A phenylalanine on one strand of the target offers its aromatic ring at the site where a nanobody is modelled. The target is an ATP synthase F1 complex delta/epsilon subunit N-terminal domain-containing protein from a Candidatus Saccharibacteria bacterium. Nothing here was measured: all structures and binding effects are computational predictions.

The target sequence is MAFGKKKAAVAPKEEAKPQKKEELKDEKGKPLMHVKVYAPFKNYFDEPAYSISAENHTGPFDILPRHHNFMTLMSACEMKIVAPTGDKTIRITRAVMHVKADQVVVFLDV

The starting nanobody, numbered sequentially rather than by an antibody scheme, is QVQLQESGGGLVQAGGSLRLSCAASGSSISDGLAGWYRQAPGKQREFVAISFEDFSIPAGSVKGRFTISRDNAKNTVYLQMNSLEPEDTAVYYCNVKLNGDDYWGQGTQVTVSA

Predicted complex (target, then binder):
């Protein structure tokens, strides 16, 4: 018996197709989004997350799964990522965050 | 690897316009964060404008006067600079952040005379 979620769609029969991550959820059905944080010379983060908290020119803000398309220049802050693998805090001075289709990309050191 | 080459700098009178170009070679930059930065003598390098996908963000000091754009078919980034002021005098650098790497051009001089 499934509570509040759709079962898997019909699998392809002849050819493998590129895997899409349309709606990420954890084991308990809690929504996730995929977060990538880039800086010169290494990636800081590339995992699913429950939320990101940060600041821009209007003040503090949060991004959760299913957020509308959004791009902002972030101010100096402690960017906090809450994830199934644990919480992470990244201190930034200026960065760009781009949110689209449950994908969050952060470019540090802009 | 990506190589960036700026062009279009020069001397212009106040109130004039210039268009800077940044040609990329080596790999496509369409998936990257493109940007223009500038550094005046004795100053720290400052952000001018950035673009990713269908978004762009100009610095406040150039908002309404400068426009970043890109032509992915030509693998090129542009900065249209209008209503130039002497305070815009600087070396302008193209930057692309792509797949965790950070690429810079060598810069092009823009000089705005009163």

That ring belongs to target Phe107. Each mutation below is made in the binder and compared with the working design, the best one so far.

Does Leu33Thr raise, lower or preserve binding? It is predicted to lower it sharply. Leu33, in CDR1, rests against target Phe107, whereas the threonine design finds no reliable pose. A shorter, partly polar side chain probably covers the ring poorly.

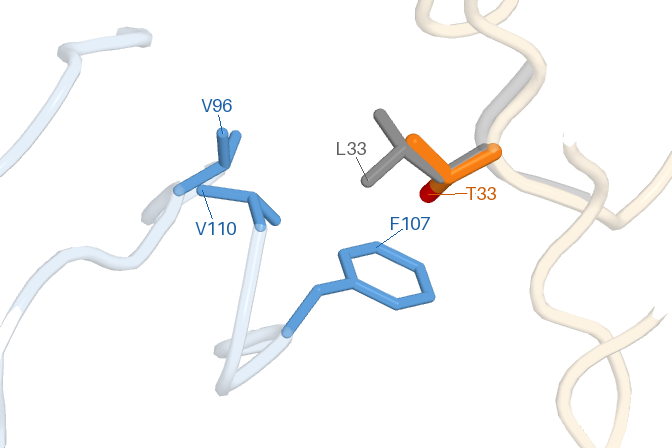
Leu33Thr is overlaid on the earlier pose, with the old side chain gray, the new one orange, and target Val96, Phe107 and Val110 blue. Dashes in these pictures mark polar contacts in a single prediction; the discussion ignores those that don't recur across predictions.

Ile57Arg: keep or toss? Toss; predicted binding worsens. Ile57, in CDR2, lies across target Met71, Thr72 and Leu73, and with arginine the complex cannot be placed with confidence. This largely nonpolar patch seems a poor home for a charge.

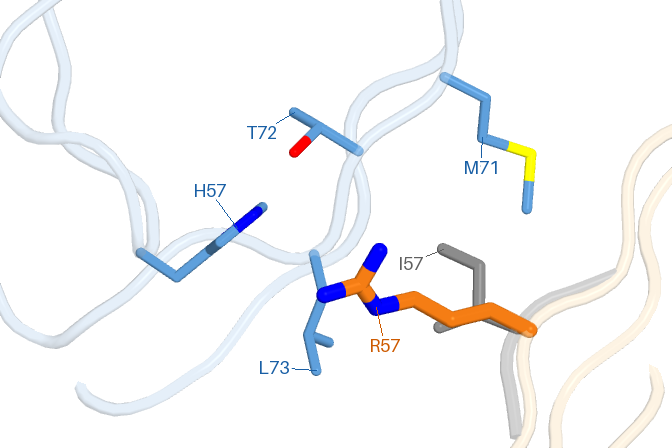
Ile57Arg is overlaid on the earlier pose beside target Met71, Thr72 and Leu73.

Should Phe55Pro bind worse than the working design? Yes, the prediction is worse. The CDR2 phenylalanine contacts target Met71 and His98, while proline only grazes Met71. Binder Lys97 also loses its hydrogen bond to the backbone of target Asp109. Proline removes a broad ring and constrains the loop, and either could contribute.

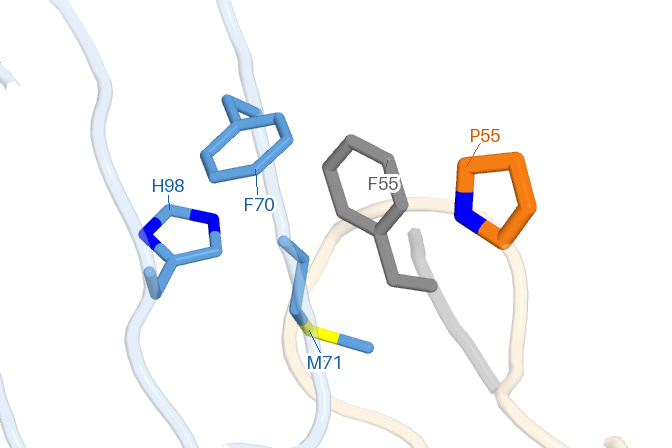
Phe55Pro is shown with target Phe70, Met71 and His98.

True or false: would Lys97Arg boost affinity? True, predicted affinity goes up, and this becomes the working design. In CDR3, lysine touches target Val110 and hydrogen-bonds to the Asp109 backbone. Arginine keeps both, adds a hydrogen bond to the backbone of target Leu108 and leans on Pro40. Binder Phe55 also picks up target Phe70. Arginine's flat tip, rich in hydrogen-bond donors, probably suits the exposed backbone here.

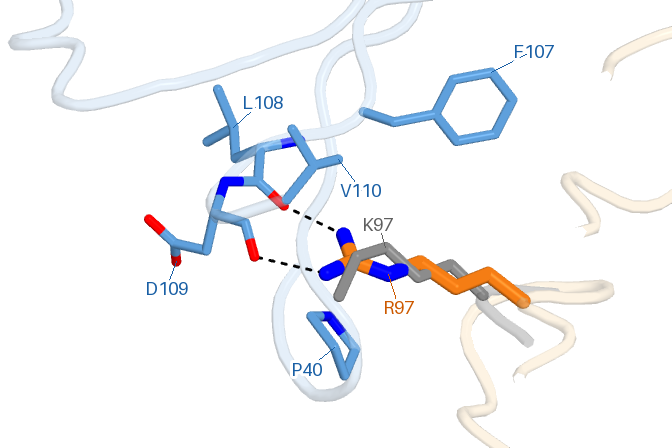
Lys97Arg is shown with target Pro40, Leu108, Asp109 and Val110.

Would dropping Ile57Leu mean missing a better binder? No, modelled binding declines. Leucine still meets target Thr72 and Leu73 but lets go of Met71. As the two side chains are equally large and similarly oily, isoleucine's branching pattern appears to matter.

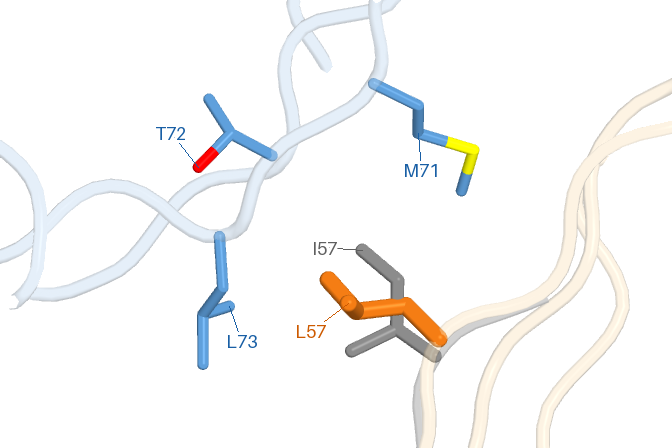
Ile57Leu is shown with target Met71, Thr72 and Leu73.

Does Arg97Tyr count as a gain of binding? No, it brings a large predicted loss. Arginine engages target Pro40, Val110 and the backbone of Leu108 and Asp109, while tyrosine yields no dependable pose. A stiff, uncharged ring presumably cannot reproduce the reach and hydrogen bonding of lysine or arginine.

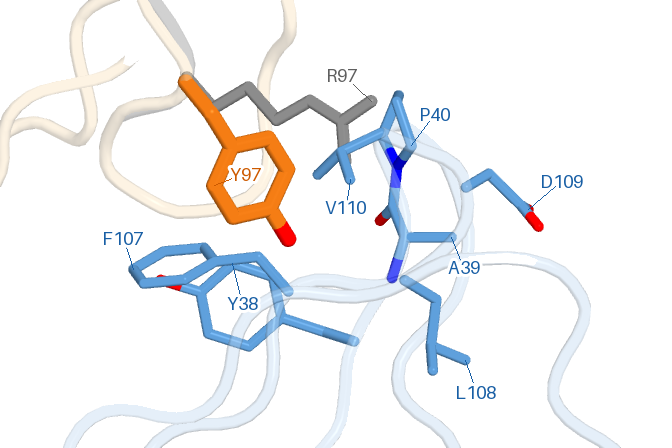
Arg97Tyr is overlaid on the earlier pose near target Pro40, Leu108, Asp109 and Val110.

Is binding raised, lowered or preserved by Ile50Tyr? Preserved, by prediction, so Ile50 stays. This CDR2 position touches target Val96, and tyrosine extends to Val110 as well, while binder Glu53 gains contact with target His98. There seems to be room for a ring, though the added contacts bring no clear benefit.

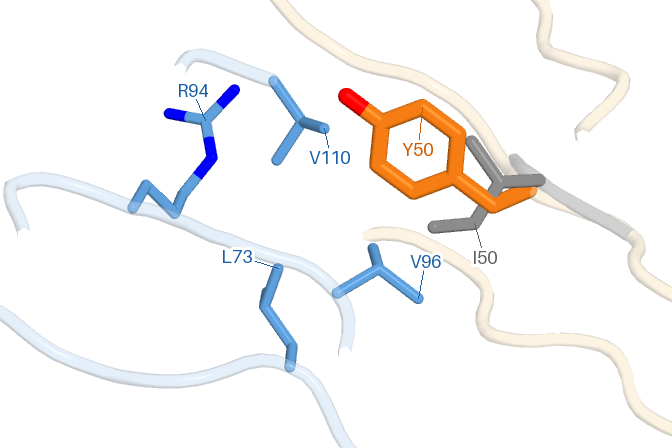
Ile50Tyr is shown with target Leu73, Arg94, Val96 and Val110.

Keep or toss Phe52Asp? Toss; computed binding weakens. Phe52, in CDR2, spans target Met71, His98 and Phe107. Aspartate retains Met71 and hydrogen-bonds to His98, but loses Phe107, and the pose shifts. Binder Tyr37, Phe47 and Ile50 find new contacts, while Phe55, Ile57 and Arg97 lose hold of target His98, Leu73 and Pro40, respectively. A hydrogen bond apparently does not repay the loss of the ring.

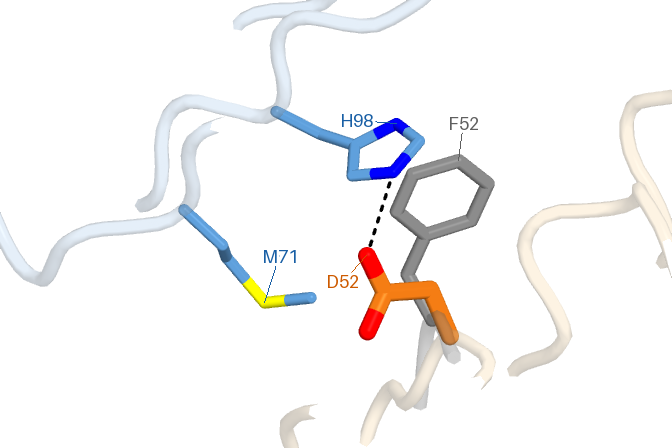
Phe52Asp is shown near target Met71 and His98, with the old binder overlaid on the new pose.

Would Leu33Ile bind less well than the working design? Yes, far less well in the prediction. Leucine's contact with target Phe107 gives way to an uncertain pose. Isoleucine is just as hydrophobic but branches closer to the backbone, which suggests that shape matters here.

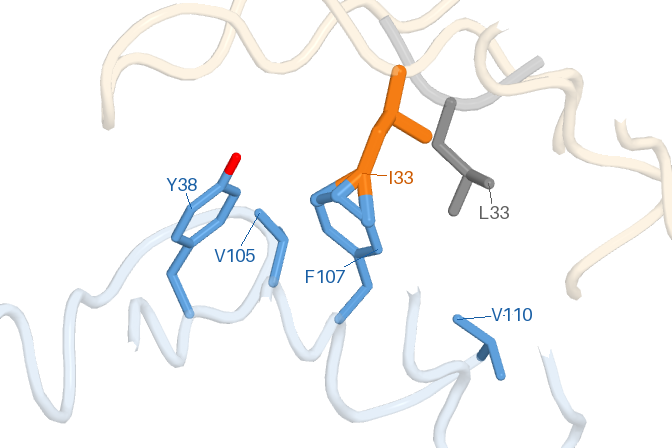
Leu33Ile is shown with target Tyr38, Val105, Phe107 and Val110.

Is it true that Leu33Phe boosts affinity? False; predicted affinity falls steeply. A ring might seem a natural replacement for leucine against target Phe107, yet no trustworthy pose emerges. It may be too bulky or rigid for the space.

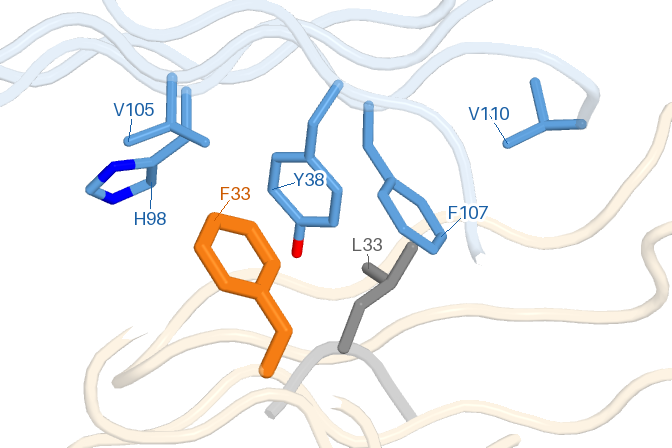
Leu33Phe is shown with target Tyr38, His98, Phe107 and Val110.

If Phe55Trp is left out, is a better binder lost? No, it is expected to bind about the same, and Phe55 remains. Both side chains sit against target Asn69, Phe70, Met71 and His98. The position appears to accept either aromatic residue, with the larger one reaching no new partner.

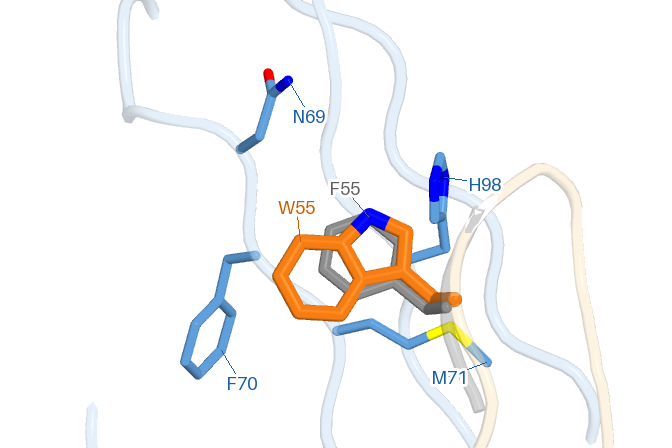
Phe55Trp is shown with target Asn69, Phe70, Met71 and His98.

Should Leu33Val be considered a gain of binding? No, the computed loss is large. Where leucine reaches target Phe107, the shorter valine leaves the pose unresolved. With threonine, isoleucine and phenylalanine also faring badly, the likely requirement is leucine's particular length and shape.

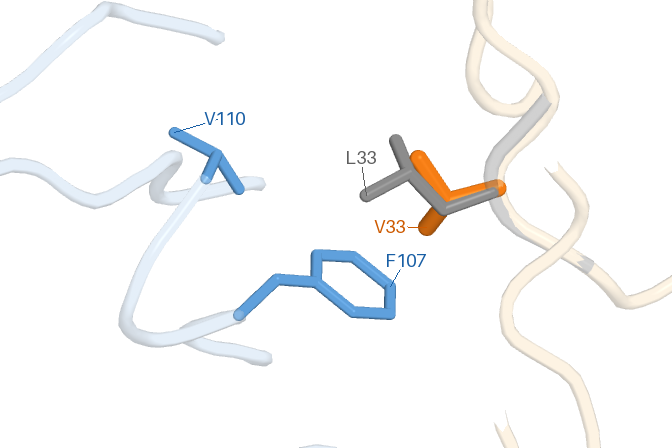
Leu33Val is overlaid on the earlier pose beside target Phe107 and Val110.

Does Ile57Lys strengthen, weaken or preserve binding? It greatly weakens predicted binding. Isoleucine's seat on target Met71, Thr72 and Leu73 is replaced by no convincing pose. Like arginine, lysine is long and charged, probably a mismatch for a patch where even leucine falls short.

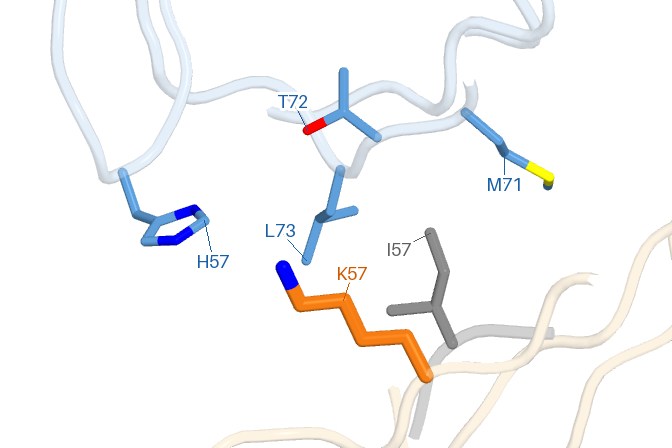
Ile57Lys is shown with target His57, Met71, Thr72 and Leu73.

And Phe52Gly, keep or toss? Toss; modelled binding is far worse. Glycine removes the side chain that links target Met71, His98 and Phe107, and the binder's placement becomes doubtful. An empty space and a looser loop are both plausible causes.

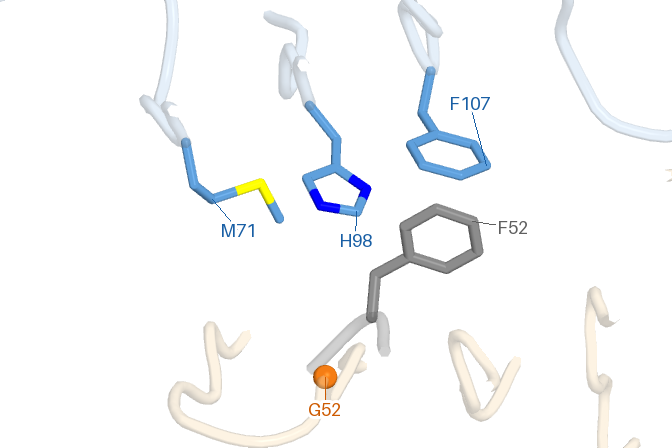
Phe52Gly is shown with target Met71, His98 and Phe107.

Should Asp101Ser bind worse than the working design? No, it is predicted to bind about the same, and Asp101 is retained. Neither side chain makes lasting contact with the target from this CDR3 position, which probably explains why removing the charge matters little.

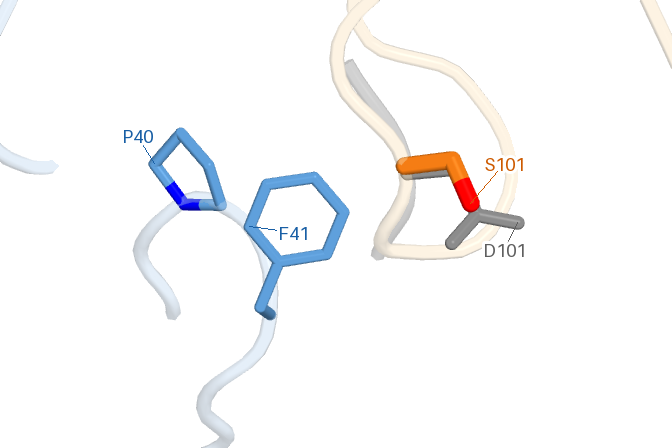
Asp101Ser is shown with target Pro40 and Phe41.

True or false: would Gly100Lys increase affinity? True, predicted affinity rises substantially, and the mutation joins Arg97 in the working design. The CDR3 glycine only brushes target Ala39, Pro40 and Phe41. Lysine lies against target Phe41 and Lys42, and its backbone hydrogen-bonds to that of Phe41, as glycine's did in the starting design. Binder Asn99 gains target Tyr38, and Arg97 gains Phe107 while losing its hydrogen bond to Asp109. With no salt bridge formed, the benefit probably comes from lysine's long hydrocarbon stem and a better seated loop.

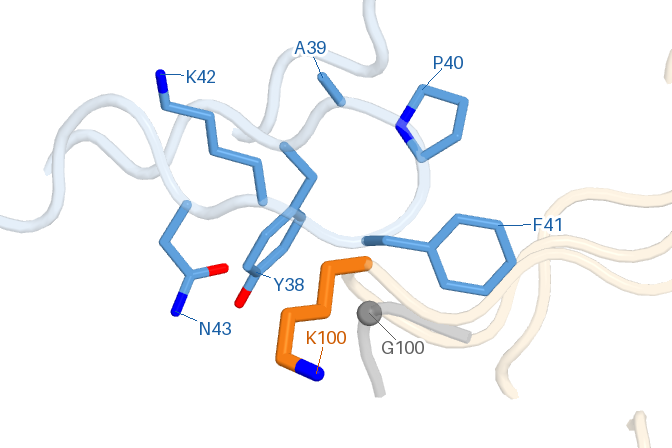
Gly100Lys is shown with target Tyr38, Pro40, Phe41 and Lys42.

Would passing over Phe52Met mean missing a better binder? No, predicted binding drops. The binder adopts a different pose, in which methionine touches target Val105 instead of Met71, His98 and Phe107. Taken with aspartate and glycine, this suggests that the position needs a broad ring, beyond mere hydrophobicity.

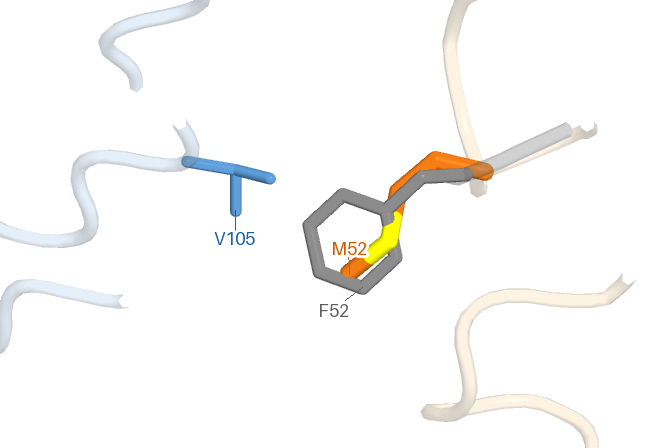
Phe52Met is shown near target Val105, with the old binder overlaid on the new pose.

The best design overall carries Lys97Arg and Gly100Lys. It is predicted to bind far better than the starting nanobody, with moderate confidence in the modelled interface.

Its sequence is QVQLQESGGGLVQAGGSLRLSCAASGSSISDGLAGWYRQAPGKQREFVAISFEDFSIPAGSVKGRFTISRDNAKNTVYLQMNSLEPEDTAVYYCNVRLNKDDYWGQGTQVTVSA

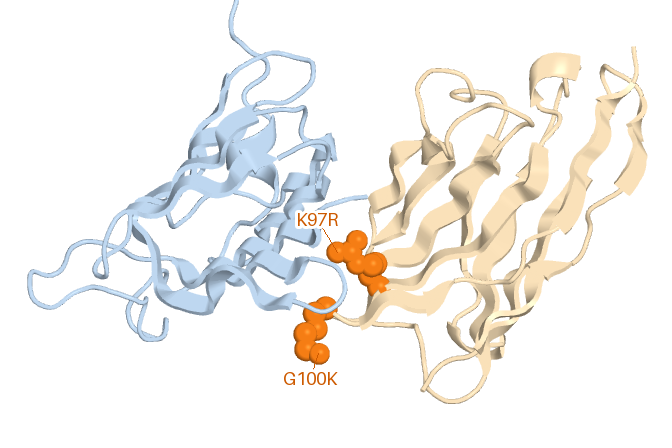
The final complex shows the target in pale blue and the binder in pale orange, with the Lys97Arg and Gly100Lys side chains as orange spheres.

What does this target want from a binder? The predictions favor closely fitted hydrophobic side chains on its strands: binder Leu33 against target Phe107, Phe52 across Met71, His98 and Phe107, and Ile57 along Met71, Thr72 and Leu73. Binder position 55 takes phenylalanine or tryptophan, and position 50 isoleucine or tyrosine. Binder Glu53 forms a salt bridge with target Lys100, though its value is untested.

In CDR3, the predictions favor arginine at 97, which in the final model hydrogen-bonds to the backbone of target Tyr38 and Leu108, and lysine at 100, lying along target Phe41 and Lys42. Binder position 101 accepts aspartate or serine. The predictions argue against positive charge at 57, proline at 55, tyrosine at 97 and losing the ring at 52, and even conservative swaps at 33 and 57 are expected to cost binding.